The starting design is a nanobody (VHH) of 119 residues, modelled against the bacterial large ribosomal subunit protein uL1.

Target sequence: MAKKHSKRYQELLKKIDKDVYNLKEAAEKVKELKSAKFDETVELALKLGVDPRHADQMIRGSVVLPHGTGKTVKVAVLAKGAKADEAKEAGADIVGEEEVLEMIQNGNLDFDILIATPDMMGKLGRFGKILGPKGLMPNPKTGTVTMDVAQAVKNAKAGQVNFRVDKKGNMHVGIGKASFDAEKIYENAVAFIEKINKMKPASAKGRYIQNAALSLTMSPSVKLDVNELTEYK

Starting nanobody: QVQLQESGGGLVQAGGSLRLSCAASGTISGDYLMGWYRQAPGKQREWVAGIFDSGDIFYADFVKGRFTISRDNAKNTVFLQMNSLKPEDTAVYYCNREDYGAGDREAPWGKGTQVTVSS

A model of the two together, with the target as the first chain:
Amino acid sequence: MAKKHSKRYQELLKKIDKDVYNLKEAAEKVKELKSAKFDETVELALKLGVDPRHADQMIRGSVVLPHGTGKTVKVAVLAKGAKADEAKEAGADIVGEEEVLEMIQNGNLDFDILIATPDMMGKLGRFGKILGPKGLMPNPKTGTVTMDVAQAVKNAKAGQVNFRVDKKGNMHVGIGKASFDAEKIYENAVAFIEKINKMKPASAKGRYIQNAALSLTMSPSVKLDVNELTEYK
Amino acid sequence: QVQLQESGGGLVQAGGSLRLSCAASGTISGDYLMGWYRQAPGKQREWVAGIFDSGDIFYADFVKGRFTISRDNAKNTVFLQMNSLKPEDTAVYYCNREDYGAGDREAPWGKGTQVTVSS
Repeated sequence: MAKKHSKRYQELLKKIDKDVYNLKEAAEKVKELKSAKFDETVELALKLGVDPRHADQMIRGSVVLPHGTGKTVKVAVLAKGAKADEAKEAGADIVGEEEVLEMIQNGNLDFDILIATPDMMGKLGRFGKILGPKGLMPNPKTGTVTMDVAQAVKNAKAGQVNFRVDKKGNMHVGIGKASFDAEKIYENAVAFIEKINKMKPASAKGRYIQNAALSLTMSPSVKLDVNELTEYK
Repeated sequence: QVQLQESGGGLVQAGGSLRLSCAASGTISGDYLMGWYRQAPGKQREWVAGIFDSGDIFYADFVKGRFTISRDNAKNTVFLQMNSLKPEDTAVYYCNREDYGAGDREAPWGKGTQVTVSS
């Protein structure tokens, strides 16, 4: 933004010497764009040619990235009885029925992923306005509504990322850290893009991936060759 | 406000079958979880089965393959086919629509439909 368009940001812009990068070059380029004192997140942004107001064109799901995201993931599980015990044994950070519901009710969302058993979903409906915008509402398509809570906890800890296209067809996801080797960033991006390509709706017309970019938290975007991206399957 | 109306209950001998229906006054398409619950006298309402718009289906452990949930989105109707009924299945059965996406209010519970299984 112009008022925050610092000398730092302007200097980073000068390092971007192509209009469009292939994915491997982009992974290497974003590492050159480090500028913060913290380990910046590598974000992948996509614009999809879908109309998510139609249920058959909504793109929502998950994928486990081969190298993880570099984040320590705090996992909450809404479950009772044997399923709660299963979640604890699998390494969930916050487990229970009343404890989890009270946290949500108080706006205390100190977790990165919420998993629920199907019998608990009736208790979450009233919190959709709190959980929905933050992408925390459990969903069977992301594997966060399940009877197998142990596997869901393991996937979350292993680097599962959840994604959902917004009403304009945009999505973005953290796929690593600036400290990752460029090859790890590349392989994570490939895994994500392969998943997105497999989810192309039959009803979608025209180009599916319309625009794509890779960036660090504090960096300008590096535009990607969308023709290349459609070839990952 | 969406209204839910259950039907199809009745008196049946153990080992018999019943098919319950739940008619909704509005859409069940979208990010909705449609479910069946039951409540025996003096007991808490307990979850029986659920079906998401995605087609993912889940059952309570006590079902053990005896019940099948299904839906007809065009008619805004959810079904519960109950086979191999046991006396302990005796309860009032309720359907439910839960908006797990946009966070709309829960649909009010209907009157339910009585299922009585004689030994």

All structures and binding effects described here are computed, not measured. Numbering runs sequentially along each chain and follows no antibody scheme.

The nanobody sits on a largely helical, mostly nonpolar patch. From CDR2, F52 lies against target P140 and V145, F58 against target P118 and V145, and D56 against target P140. Framework residue W47 covers target P118 and D119. L33 of CDR1 and Y100 of CDR3 both meet target M121, while E98 of CDR3 rests on target G122.

## Mutant 1: F58H

Following F58H, the binder is predicted to bind less tightly than the starting design. The phenylalanine covers target P118 and V145, whereas the histidine mutant cannot be placed with confidence. A smaller, more polar ring probably suits these nonpolar side chains less well.

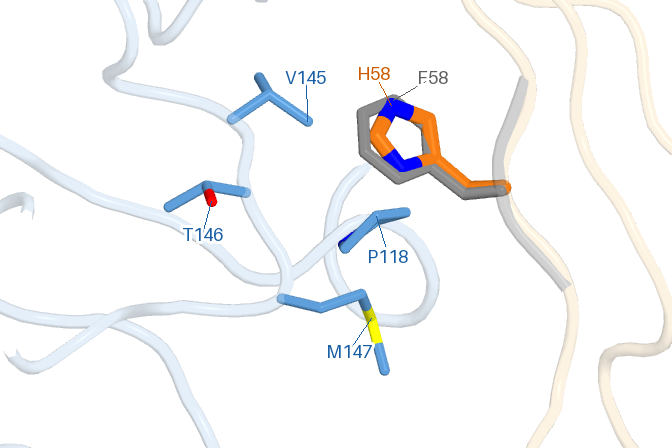
F58H laid onto the earlier design's pose, with the old side chain gray, the new one orange, and target P118, V145, T146 and M147 blue. Only one of the repeated predictions is pictured each time, with dashes for its possible hydrogen bonds; the text follows the consensus of the predictions, so the two can differ.

## Mutant 2: S54D

Here S54D lowers predicted binding. The CDR2 serine only grazes target P140 and K141. An aspartate might seem a natural partner for that lysine, but the mutant has no reliable pose, and the contacts leave the loss unexplained.

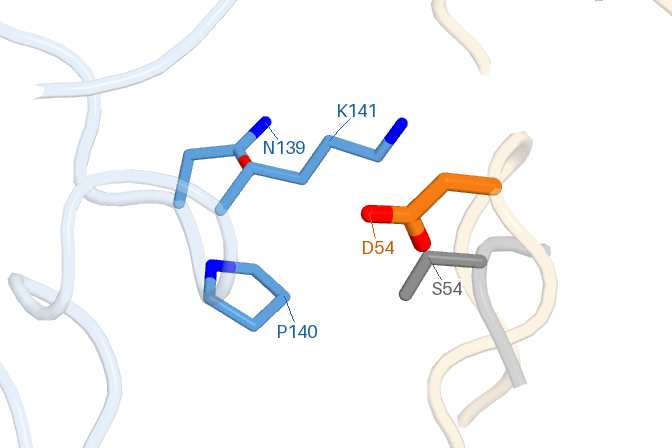
S54D with target N139, P140 and K141.

## Mutant 3: F58P

The F58P edit compromises computed affinity. It removes the ring that lies on target P118 and V145, and no dependable binding geometry emerges. Proline offers less surface and may also distort the backbone of this part of CDR2.

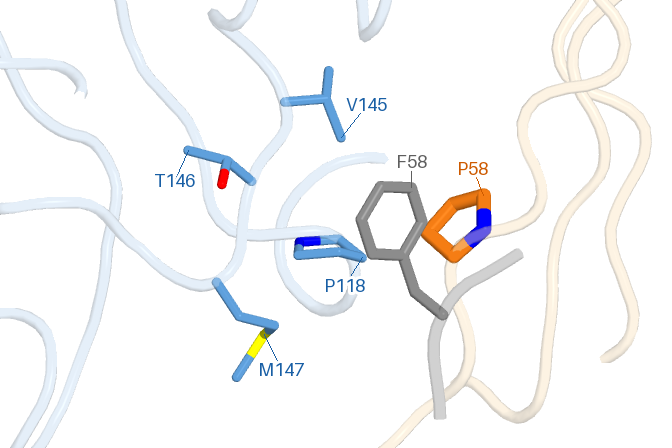
F58P with target P118, V145, T146 and M147.

## Mutant 4: Y100A

With Y100A, the binder is expected to hold the target less tightly, so the starting design remains the running best. The tyrosine leans on target M121. The mutant's placement is uncertain, but a methyl group is probably too short to replace that contact.

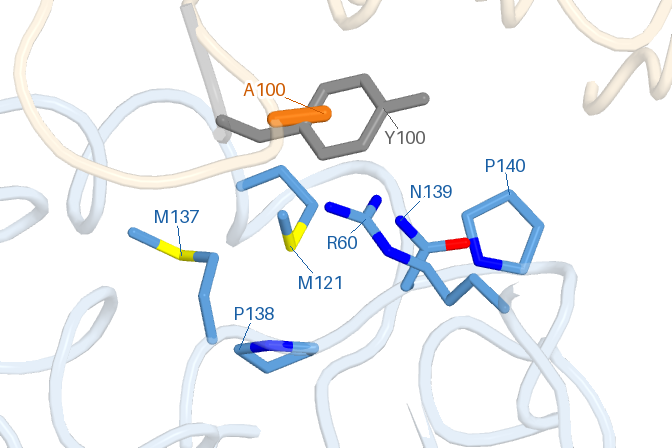
Y100A laid onto the earlier design's pose, with target residues including M121, M137 and N139.

## Mutant 5: E106P

Here E106P raises predicted binding. The CDR3 glutamate only brushes target G122, and the proline makes no consistent target contact, so direct packing does not explain the gain. Proline may stiffen the loop in a useful shape, or losing the charge may help. E106P is carried forward in the running best.

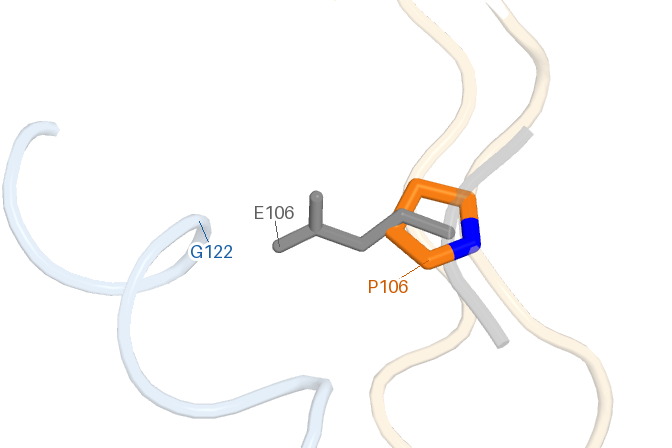
E106P with target G122.

## Mutant 6: G101K

The G101K edit leaves modelled affinity about the same. The CDR3 glycine lightly touches target G128, and the lysine only skims G125 and G128. Elsewhere, binder W47 gains contact with target M147, binder D61 forms a salt bridge with target K83, and binder E98 hydrogen-bonds to the backbone of target G122. Binder L33, however, loses its packing against target M121. These changes may offset one another, and the edit is not kept.

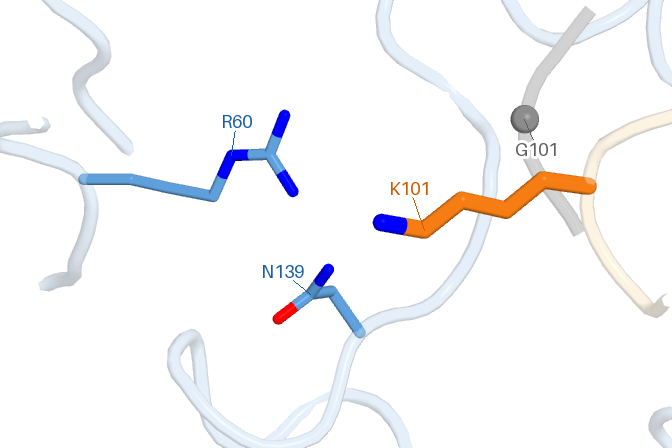
G101K with target R60 and N139.

## Mutant 7: Y59R

Following Y59R, the binder is predicted to bind less tightly than the running best. Tyrosine and arginine alike make only glancing contact with target M147 from this CDR2 position. The contacts offer no explanation, though the tyrosine may help support the nanobody's own structure.

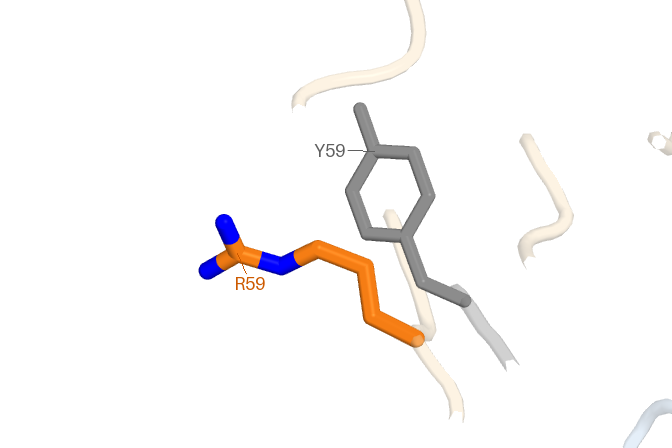
Y59R, with no target residue close enough to be drawn.

## Mutant 8: F58Y

Here F58Y sharply lowers computed binding. In the running best, the phenylalanine lies across target P118, P140 and V145, while the mutant has no trustworthy pose. The added hydroxyl may be hard to accommodate against this nonpolar surface, at least as this version of the binder sits.

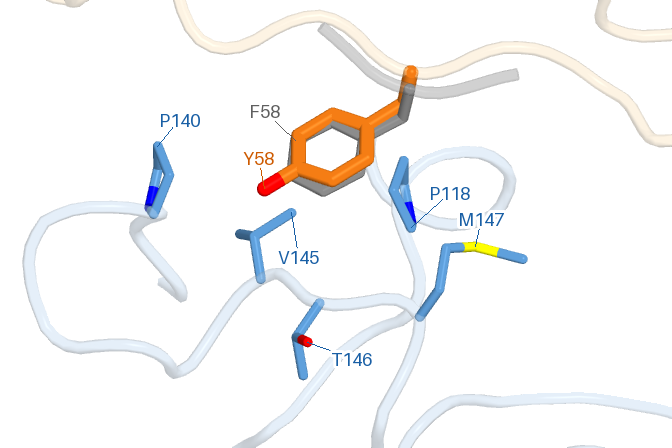
F58Y with target residues including P118, P140 and V145.

## Mutant 9: Y59L

The Y59L edit weakens predicted affinity. The tyrosine's faint contact with target M147 disappears, and the leucine finds no steady partner. Since arginine retains that contact and also fares worse, losing the aromatic side chain is a likelier cause than losing the touch on M147.

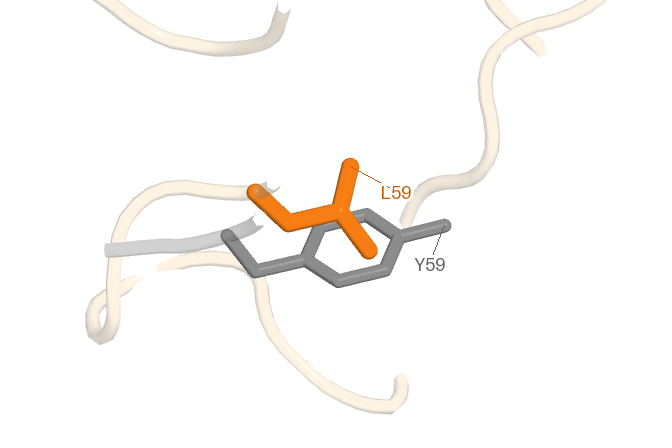
Y59L, with no target residue near enough to be shown.

## Mutant 10: Y100W

After Y100W, the binder is expected to bind less tightly. In the running best, the tyrosine sits loosely beside target M121, M137, P138 and N139. Tryptophan settles against target N139 and P140 instead, leaving both methionines. The larger ring may fit poorly beside them, and its new contacts apparently do not compensate.

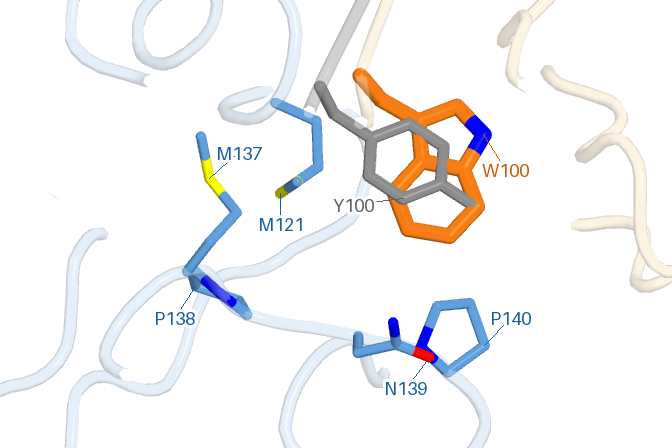
Y100W with target M121, M137, P138, N139 and P140.

## Mutant 11: F52Y

Here F52Y lowers modelled binding. Both rings rest on target P140 and V145, so a change of partners does not account for the result. One possible cost is that the hydroxyl sheds water beside a nonpolar surface without gaining a hydrogen bond in return.

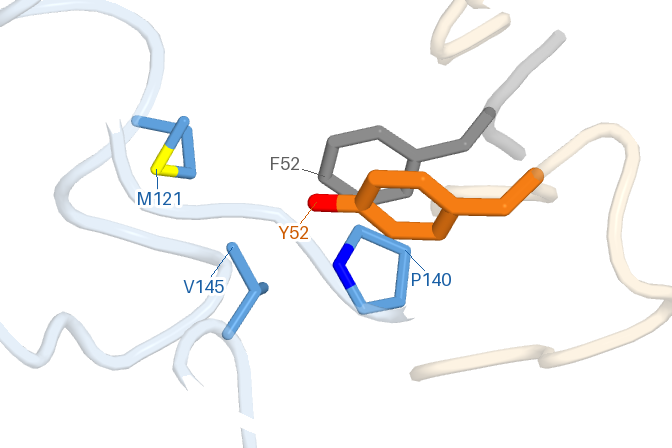
F52Y with target M121, P140 and V145.

## Mutant 12: G101D

The G101D edit compromises predicted affinity. Where glycine only grazes target G128, aspartate forms salt bridges with target R60 and R164. Binder Y100 also gains packing on target N139, and binder P106 on target G125. The added contacts do not explain a loss. Stripping water from the charges, or restricting a backbone that glycine leaves free, may cost more than the bridges repay.

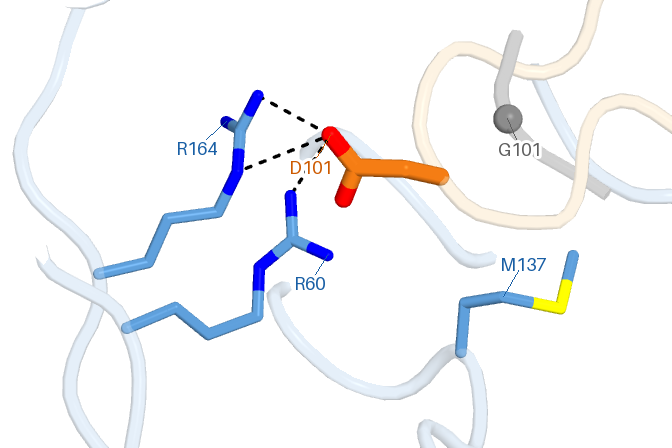
G101D with target R60, M137 and R164.

## Mutant 13: Y100L

Following Y100L, the binder is predicted to bind far more tightly. The tyrosine's loose contacts with target M121, M137, P138 and N139 give way to leucine packed against M121 and M137. Binder F52 now reaches target M121 too, and the backbone of binder G103 hydrogen-bonds to the backbones of target G128 and K129.

A compact, branched hydrophobic side chain seems to fit the two methionines, where alanine is probably too short and the aromatic rings too bulky. That fit may let CDR3 settle close enough to pair backbones with the target. Y100L joins E106P in the running best.

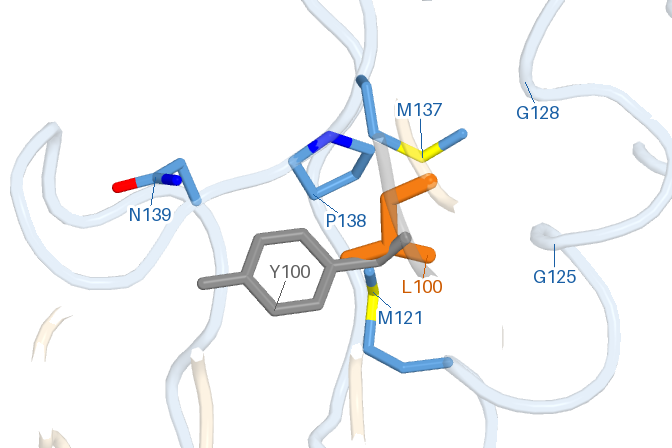
Y100L with target residues including M121, G128 and M137.

## Mutant 14: S54D

Here S54D keeps computed binding about steady. The serine now rests against target K141, and aspartate does likewise without forming a salt bridge. The edit carries a predicted penalty in the starting design, so its effect seems to depend on the rest of the interface. S54 is retained.

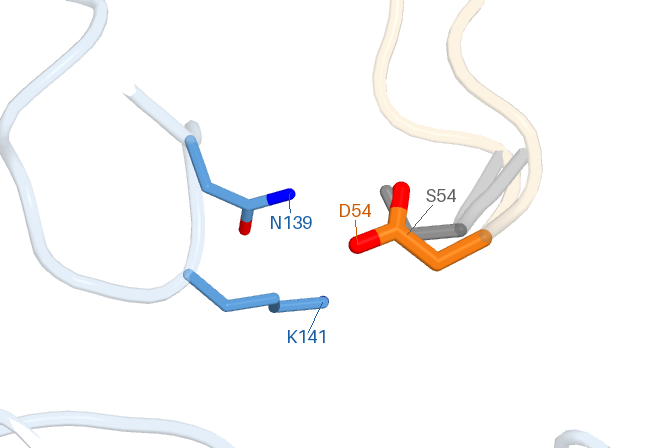
S54D with target N139 and K141.

## Mutant 15: F58L

The F58L edit severely compromises predicted affinity. Phenylalanine spans target P118, P140 and V145, while the leucine mutant cannot be positioned reliably. Taken with the histidine and proline results, this suggests that the site needs a broad, six-membered aromatic ring and that hydrophobicity alone is not enough.

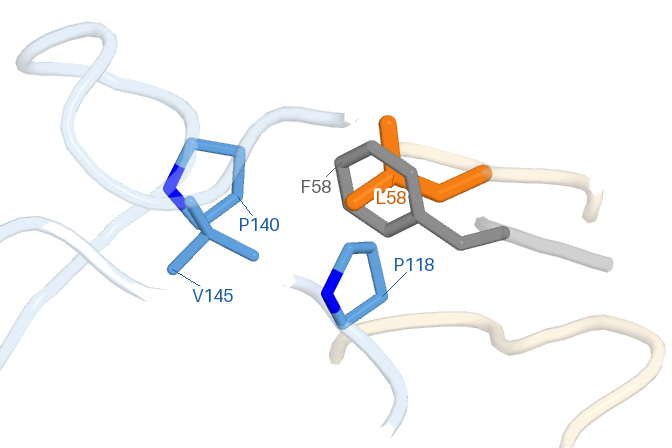
F58L with target P118, P140 and V145.

## Mutant 16: F58Y

With F58Y, the binder is expected to bind about as tightly as the running best. Tyrosine preserves the ring's contacts with target P118, P140 and V145. This design differs from mutant 8 only by Y100L, so a better seated CDR3 may be what makes the hydroxyl tolerable. With no clear gain, F58 stays.

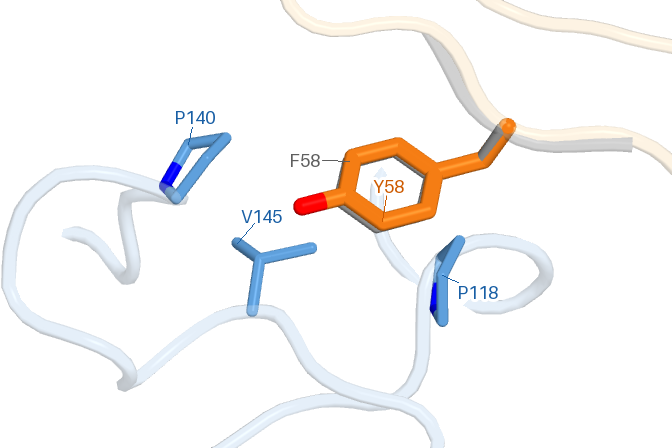
F58Y with target P118, P140 and V145.

## Mutant 17: D56Q

Here D56Q leaves predicted binding essentially unchanged. The aspartate lies against target P140 and forms a salt bridge with target K141, whereas glutamine keeps only the packing. The bridge therefore seems to add little, perhaps because water competes for both charges. The edit is not adopted.

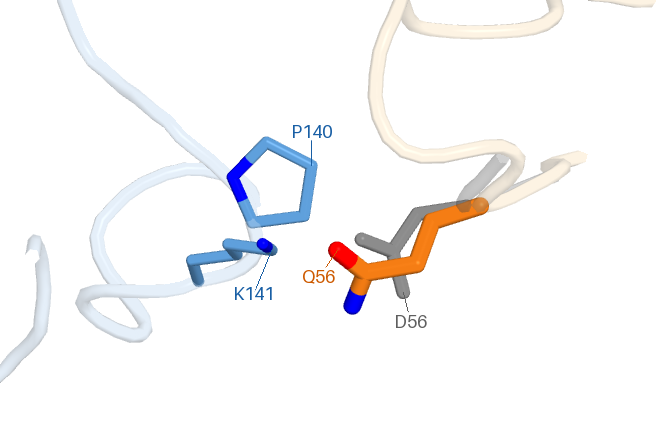
D56Q with target P140 and K141.

## The final design

The best design overall is mutant 13, carrying Y100L+E106P, and it is predicted to bind far better than the starting design.

Final sequence: QVQLQESGGGLVQAGGSLRLSCAASGTISGDYLMGWYRQAPGKQREWVAGIFDSGDIFYADFVKGRFTISRDNAKNTVFLQMNSLKPEDTAVYYCNREDLGAGDRPAPWGKGTQVTVSS

Its interface is modelled with confidence. Binder L33, F52 and L100 gather around target M121, while binder W47, F52 and F58 cover the surface formed by target P118, P140 and V145. In CDR3, G103 makes backbone hydrogen bonds with target G128 and K129, and D104 makes one with target R126 while resting against target K129. Binder P106 now lies against target R126, and binder E98 against target G122 and G125.

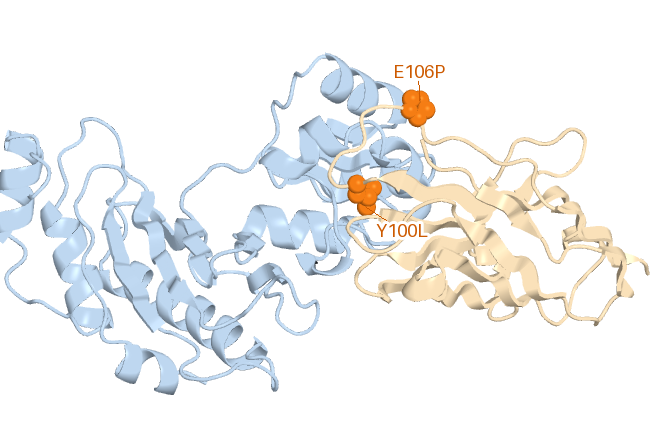
The final complex, with the target pale blue, the binder pale orange and the side chains from Y100L+E106P as orange spheres.

## What this target wants from a binder

The predictions favor closely fitted nonpolar side chains on two neighboring surfaces. At target M121 and M137, they favor leucine at binder position 100 over alanine, tyrosine or tryptophan. At target P118, P140 and V145, they favor phenylalanine at binder positions 52 and 58. Histidine, proline and leucine at 58 are best avoided, as is tyrosine at 52, and tyrosine at 58 is tolerated only with L100 in place.

Around this core, the predictions favor proline at binder position 106, tyrosine at 59, and a CDR3 backbone able to hydrogen-bond with target R126, G128 and K129. They give little reason to pursue charge pairs: aspartate at binder position 54 and lysine at 101 bring no gain, the salt bridge from 56 appears dispensable, and aspartate at 101 lowers predicted binding despite pairing with target arginines.